# Tuning a nanobody against a glutaredoxin

The target is a glutaredoxin from Xanthomonadales: MDVVDEIKAIVAAHPIVLFMKGTPEFPTCGFSDRAVKALEAAGAVFHPVNVLADPRIRAGLPHYSNWPTFPQLFLLGEFIGGCDIVEDLHAAGELKRMAAEVAGADS

The starting nanobody, numbered sequentially rather than by an antibody scheme: QVQLVESGGGLVQAEGSLRLSCLVSGDISFYISIGWYRQAPGKQREFVARILGESITNYADSVRGRFTISKDNSKKTLYLQMGSLQPEDTAVYYCRLTSLNSYWGQGTQVTVSS

Computed backbone of the complex, before any changes:
Amino acid sequence: MDVVDEIKAIVAAHPIVLFMKGTPEFPTCGFSDRAVKALEAAGAVFHPVNVLADPRIRAGLPHYSNWPTFPQLFLLGEFIGGCDIVEDLHAAGELKRMAAEVAGADS
Amino acid sequence: QVQLVESGGGLVQAEGSLRLSCLVSGDISFYISIGWYRQAPGKQREFVARILGESITNYADSVRGRFTISKDNSKKTLYLQMGSLQPEDTAVYYCRLTSLNSYWGQGTQVTVSS
Repeated sequence: MDVVDEIKAIVAAHPIVLFMKGTPEFPTCGFSDRAVKALEAAGAVFHPVNVLADPRIRAGLPHYSNWPTFPQLFLLGEFIGGCDIVEDLHAAGELKRMAAEVAGADS
Repeated sequence: QVQLVESGGGLVQAEGSLRLSCLVSGDISFYISIGWYRQAPGKQREFVARILGESITNYADSVRGRFTISKDNSKKTLYLQMGSLQPEDTAVYYCRLTSLNSYWGQGTQVTVSS
């Protein structure tokens, strides 16, 4: 299976996806930890993907998103940014607003 | 429903400037981003600049430092100030709003002559 198709399926299946090093409970990278903390502080319900557990996703995601590092946040299938952008959105109150809106979105 | 209407395109000489506008109509109480894309003849549509939420901006490397994206919420208008224009910037420029759905304008032609 093409790893790009797998990535597309993951970000389509969940409104908020964070690709990260480690898990929210045990992040192995300070940038991943900071992104998790910002999402939790914003009250976001997100689907974490530990790229250390899937070397194909770890290698393929930077080509898919055109972003070279982790973490990577996706919202409604769109790449939003890494740790710095997540923290900027959080500091501006935008992360909380976006998370609340997608949680309330029924079709 | 949401509609996007671009304006401000035209013919300009190299090193010149233009300001594009995108008027947003309809109910837009929520969105993730609003921005500009462009498509040159025979090429794929490419990202130019966007605003995430109210204030976080992103630029393509090819336009960083030359273009400035901004918006005026009271006028429901997104702007792209384009400076130091080069022939390679010639394209149809499209406004895009991403929310639960993705919306596109009809495009405005920008032509930069040498």

Every structure and binding effect described here is computed, not measured.

## The CDR2 loop and its neighbors

Trial 1 pairs two binder changes, E54N and L100F. E54 makes a backbone hydrogen bond with target E94 despite their like charges, and L100 rests against target A105. Predicted binding comes out about equal to the starting design, which stays. N54 keeps the bond without the repulsion, and F100 adds target L76 and V102, but together these bring no clear benefit.

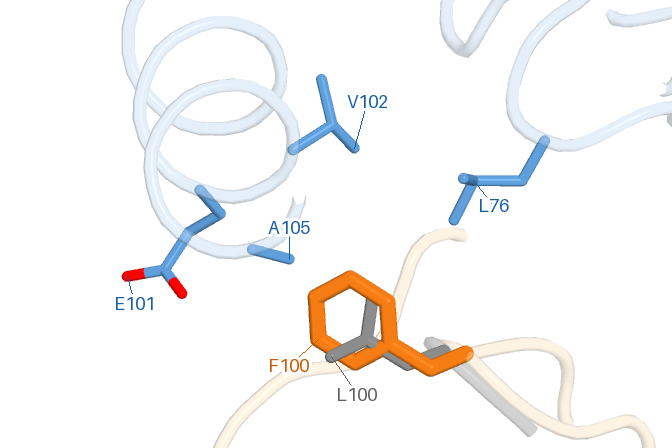
L100F beside target L76, E101, V102 and A105, with the old side chain gray, the new one orange and the target's residues blue. The close-ups each come from a single predicted structure, whose polar contacts are dashed; some don't hold up in repeat predictions, and the text doesn't count them.

Trial 2 tries G53Y and L100V. G53 just grazes target E94, R97 and M98, while L100 meets target A105. Predicted affinity drops sharply, and no reliable binding pose emerges. A tyrosine may not fit where glycine sat, though the two changes can't be separated.

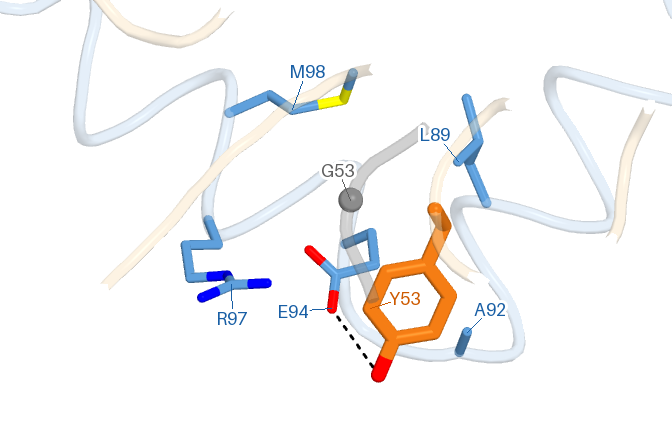
G53Y near target L89, A92, E94, R97 and M98.

Trial 3 makes one change, N58D, at a residue that brushes target I85. The modelled hold is firmer, and this becomes the best design so far. D58 touches I85 just as lightly, and binder F30 loses target M98, so the contacts don't explain the gain.

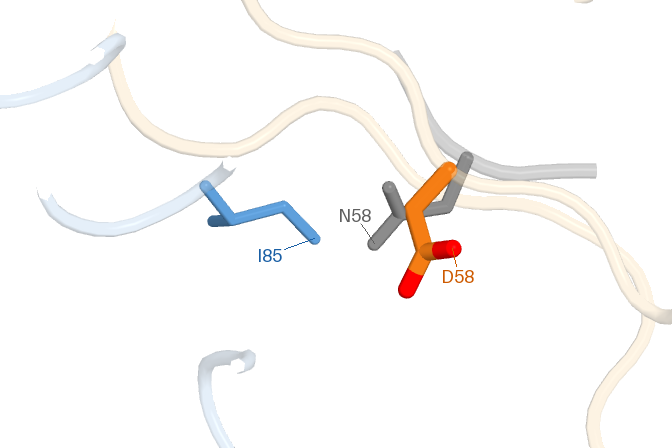
N58D next to target I85.

Trial 4 combines F30W, R50G, L52N and E54D. F30 lies against target E101, L52 against target I80 and I85, and E54 bonds to target E94. R50 forms a salt bridge with target E78 and hydrogen bonds to the target backbone at F79 and I80. Predicted binding comes out much weaker than for the best design so far, with no dependable pose. Removing both R50's bonds and L52's nonpolar surface is a plausible cause.

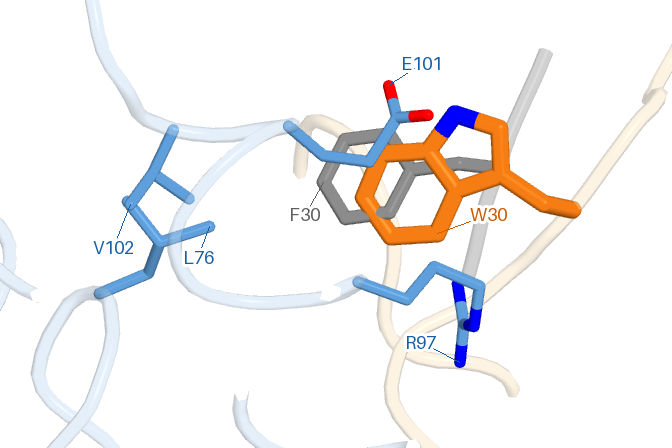
F30W laid onto the earlier design's pose, with target L76, R97, E101 and V102.

## CDR1 and the surface around target L76 and E78

Trial 5 brings Y31T and T98A. Y31 has a backbone hydrogen bond with target R97, and T98 touches and hydrogen bonds to target E78. Computed affinity rises greatly, and both changes carry forward. T31 has no lasting contact, A98 still touches E78, and R50 loses its salt bridge. Meanwhile, binder F30 gains target L76 and A105, and binder I32 trades target M98 for E78. The smaller side chains may let CDR1 settle better, though neither can be credited alone.

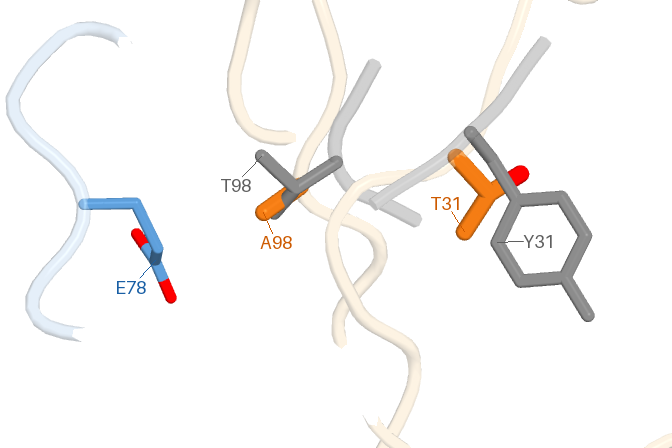
T98A and Y31T, with target E78.

Trial 6 is I32V, at a residue nestled against target L75, L76 and E78. The predicted grip is looser than that of the best design so far. V32 reaches the same three residues, and R50's salt bridge even returns. Valine is one carbon smaller, so it probably fills this largely nonpolar spot less well.

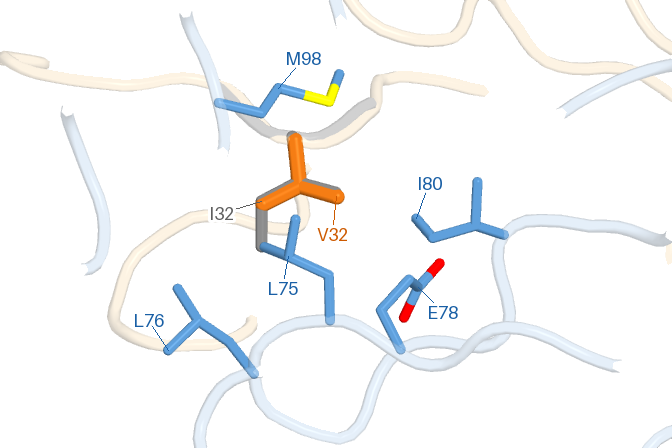
I32V among target L75, L76, E78, I80 and M98.

Trial 7 tests I32K with L100W, replacing the side chains that meet target L75, L76 and E78, and target A105, respectively. Binding is predicted to be far weaker. Yet K32 gains a salt bridge with E78 and a hydrogen bond to L75's backbone, and W100 adds L76. Binder F30, however, loses target L76, E101 and A105. Burying a charge may cost more than the new bonds repay, or the tryptophan may displace F30.

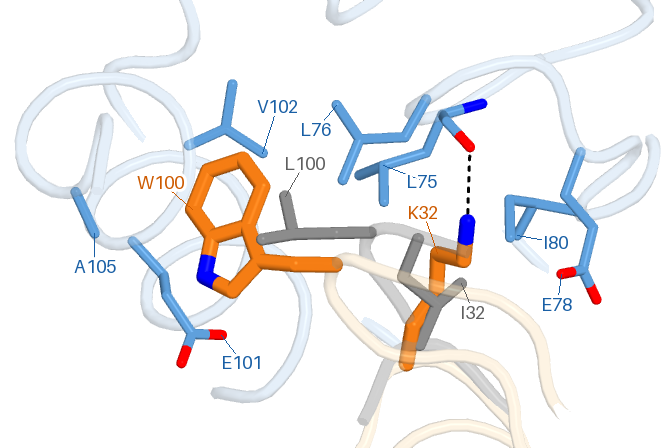
I32K and L100W, with target L75, L76, E78, I80, E101, V102 and A105.

Trial 8 is F30L, replacing a ring that spans target L76, E101 and A105. Modelled affinity roughly matches the best design so far, which is kept. L30 retains only L76, and binder L100 loses A105, suggesting that the contacts with E101 and A105 contribute little.

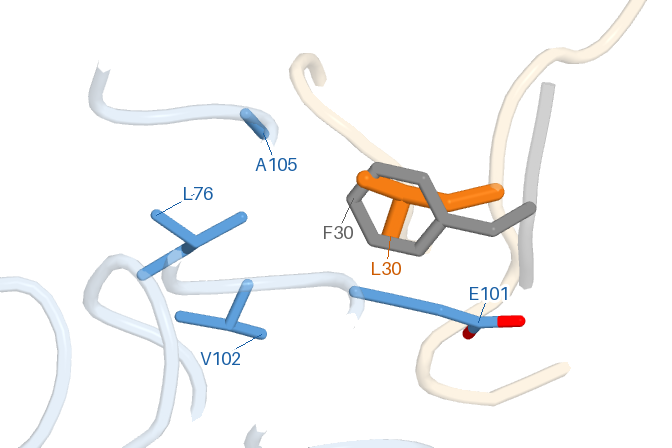
F30L near target L76, E101, V102 and A105.

## Across the loops, from target L75 to E94

Trial 9 makes S55N, I56A, R96K and S102K. S55 hydrogen bonds to target E94, I56 leans on target D88 and L89, R96 forms a salt bridge with target E78, and S102 has no steady partner. The computed hold is much looser. Both lysines pair with E78, but N55 loses its bonds, A56 hardly reaches L89, and binder L52 leaves target I80. The extra salt bridge apparently can't make up for the lost fit.

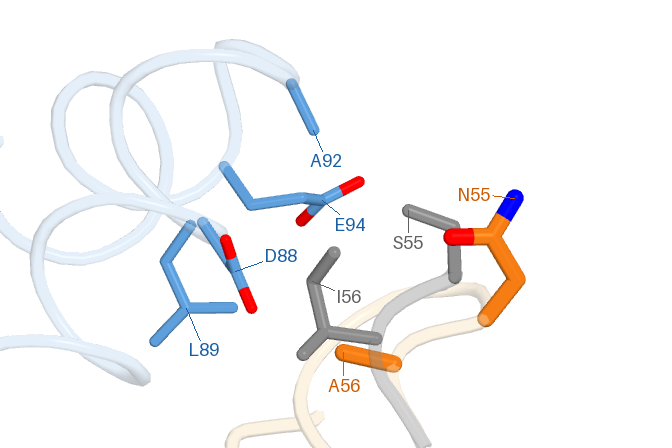
I56A and S55N, with target D88, L89, A92 and E94.

Trial 10 tries I56V alone, at the contact with target D88 and L89. Predicted binding comes out about level, so the best design so far stands. V56 keeps both contacts, and binder D58 now sits against target I85. A smaller branched side chain seems sufficient here.

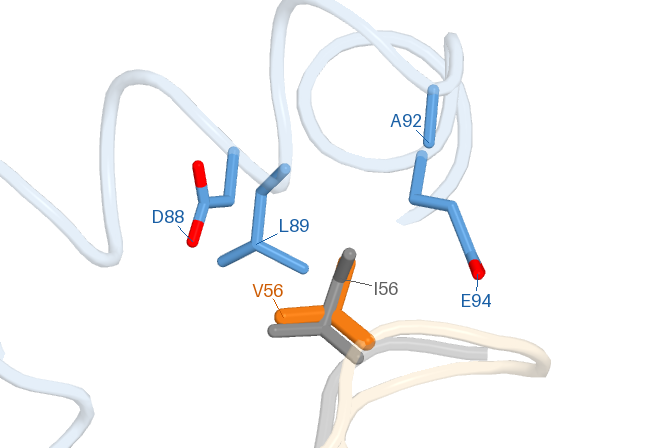
I56V beside target D88, L89, A92 and E94.

Trial 11 combines F30L, I32P, R96N and S99K. F30 and I32 share target L76 among their contacts, R96 pairs with target E78, and S99 skims L76. Expected affinity falls steeply, and the variant finds no convincing pose. F30L was tolerated alone, so suspicion falls on the others: proline may distort CDR1, and asparagine cannot form R96's salt bridge.

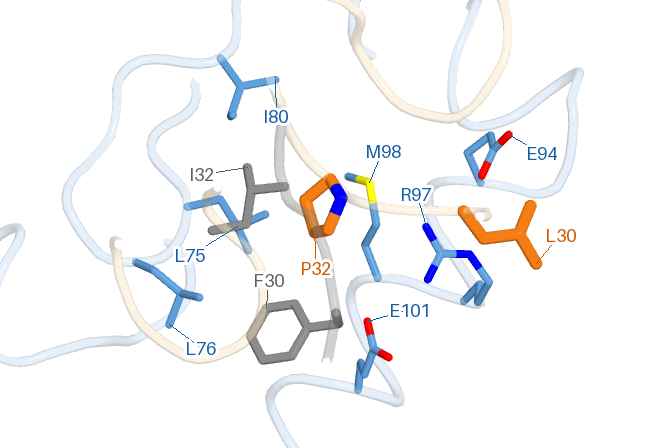
I32P and F30L, with target L75, L76, I80, E94, R97, M98 and E101.

Trial 12 makes F30L, I32L, I56V and S102E. F30 touches target L76, E101 and A105, I32 touches target L75, L76 and E78, I56 meets target D88 and L89, and S102 has no regular contact. The predicted hold is firmer, and all four enter the best design so far. L30 keeps only L76, L32 and V56 keep their predecessors' partners, and E102 has none. F30L and I56V were each neutral alone, which points to I32L, S102E or the combination. Leucine's shape may suit position 32, but the contacts don't settle it.

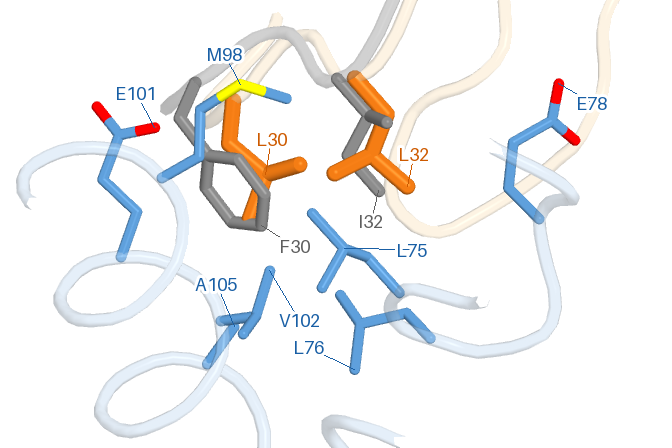
I32L and F30L, with target L75, L76, E78, M98, E101, V102 and A105.

Trial 13 tries L30Y, L32I, L52I and E54R. L30 touches target L76, L32 touches target L75, L76 and E78, L52 covers target I80 and I85, and E54 bonds to target E94. Modelled binding comes out weaker than for the best design so far. Y30 swaps L76 for A105 and I32 loses L75, though I52 adds target L89. R54 keeps its bond but sits near the like-charged target R97, and binder S55 lets go of E94. Any of these losses, or the repulsion, could be responsible.

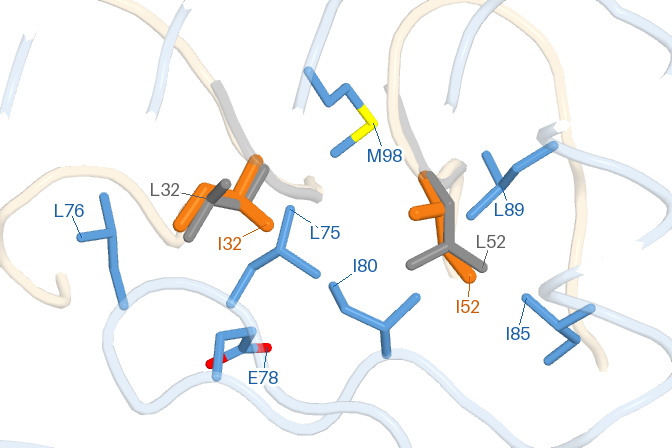
L32I and L52I, with target L75, L76, E78, I80, I85, L89 and M98.

## The target's strand edge and its surroundings

Trial 14 is R50L, replacing the arginine that hydrogen bonds to the target backbone at F79 and I80. Predicted affinity decreases greatly. L50 makes no lasting contact, binder S33 loses its bond to target E78, and L30 leaves target L76. Leucine's side chain cannot donate hydrogen bonds, so this lone change suggests that R50 anchors the binder to the strand.

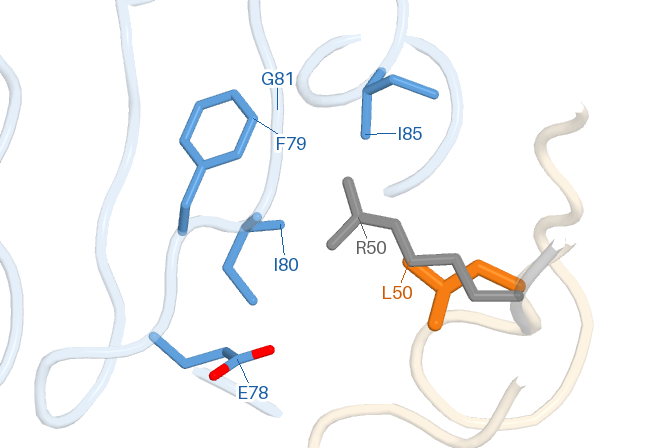
R50L beside target E78, F79, I80, G81 and I85.

Trial 15 is L100Q, at a residue now only grazing target L76 and A105. The computed hold is neither firmer nor looser, and the change is not kept. Q100 rests on A105, while binder L30 moves from L76 to target E101. This peripheral position seems not to need a nonpolar side chain.

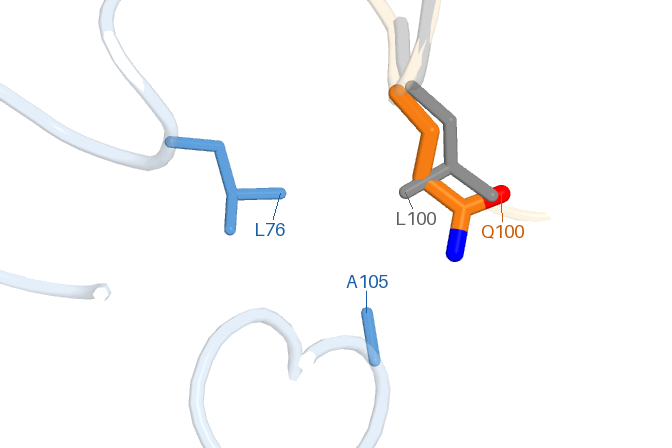
L100Q near target L76 and A105.

Trial 16 combines L30M, L32P, R50K and A98R. L30 and L32 both touch target L76, R50 holds the target strand, and A98 sits against target E78. Predicted binding comes out far weaker, without a trustworthy pose. Proline may bend CDR1, lysine may not reproduce arginine's bonds, and R98 may be too large.

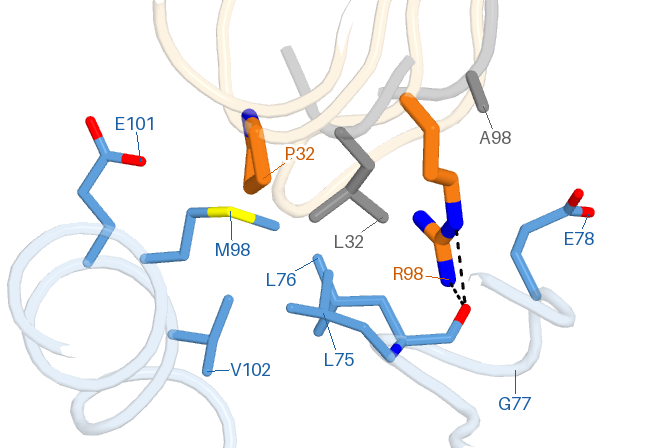
L32P and A98R, with target L75, L76, G77, E78, M98, E101 and V102.

## CDR2 against the target's helices

Trial 17 pairs V56N with D58S. V56 contacts target D88 and L89, and D58 contacts target I85. Modelled affinity is greatly reduced. The binder shifts: N56 moves to I85, S58 bonds to the backbone of target N66, and R50 leaves F79 and I80 for the backbone of target S65. Losing the nonpolar contact with L89 may unseat the loop, though D58S could contribute.

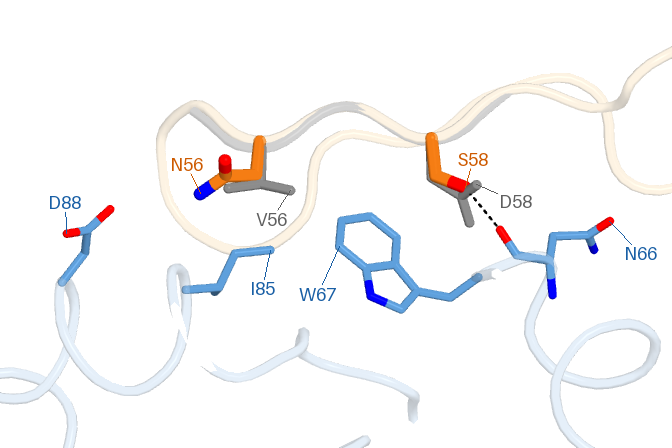
V56N and D58S, with the old binder laid onto the new pose and target N66, W67, I85 and D88 drawn.

Trial 18 is G53K, at the glycine lying close to target E94, R97 and M98. The predicted hold is much looser than for the best design so far. K53 meets target L89 and M98 and approaches the positive R97. The pose shifts, L30 and L32 lose target L76, and R50 loses its bond to F79. Together with trial 2, this suggests there is little room for a large side chain here.

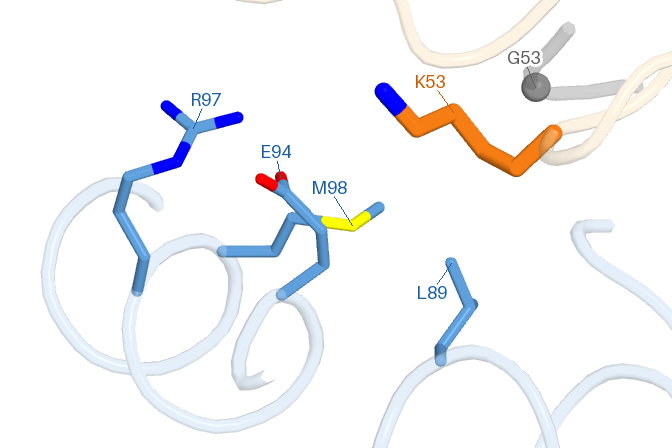
G53K, with the old binder laid onto the new pose and target L89, E94, R97 and M98 drawn.

## What this target wants from a binder

The best design overall comes from trial 12 and carries F30L, Y31T, I32L, I56V, N58D, T98A and S102E. It has a confidently modelled interface and is predicted to bind far more strongly than the starting design.

Its sequence: QVQLVESGGGLVQAEGSLRLSCLVSGDISLTLSIGWYRQAPGKQREFVARILGESVTDYADSVRGRFTISKDNSKKTLYLQMGSLQPEDTAVYYCRLASLNEYWGQGTQVTVSS

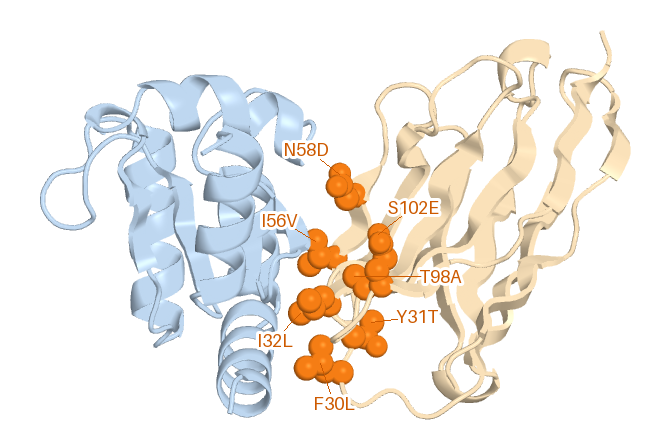
The final complex, with the target pale blue, the binder pale orange and the side chains that differ from the start as orange spheres.

The predictions favor a few polar anchors amid well-fitted nonpolar side chains. Binder R50 has the clearest support, bonding to the target backbone at F79 and I80. Binder S33 and R96 engage target E78, while E54 and S55 hold target E94.

Around these anchors, the models favor leucine or isoleucine at binder position 32, against target L75 and L76, and valine or isoleucine at 56, against target D88 and L89. L52 covers target I80 and I85, and position 30 accepts leucine or phenylalanine. The small residues T31 and A98 help as a pair, aspartate beats asparagine at 58, and position 100 has some latitude.

The predictions argue against replacing R50, putting bulk at G53 or shrinking position 32. Variants with proline or lysine at 32, or alanine or asparagine at 56, also fare badly, though always alongside other changes. Extra salt bridges to target E78 are no guarantee of progress: the large predicted gain in trial 5 comes while one is lost.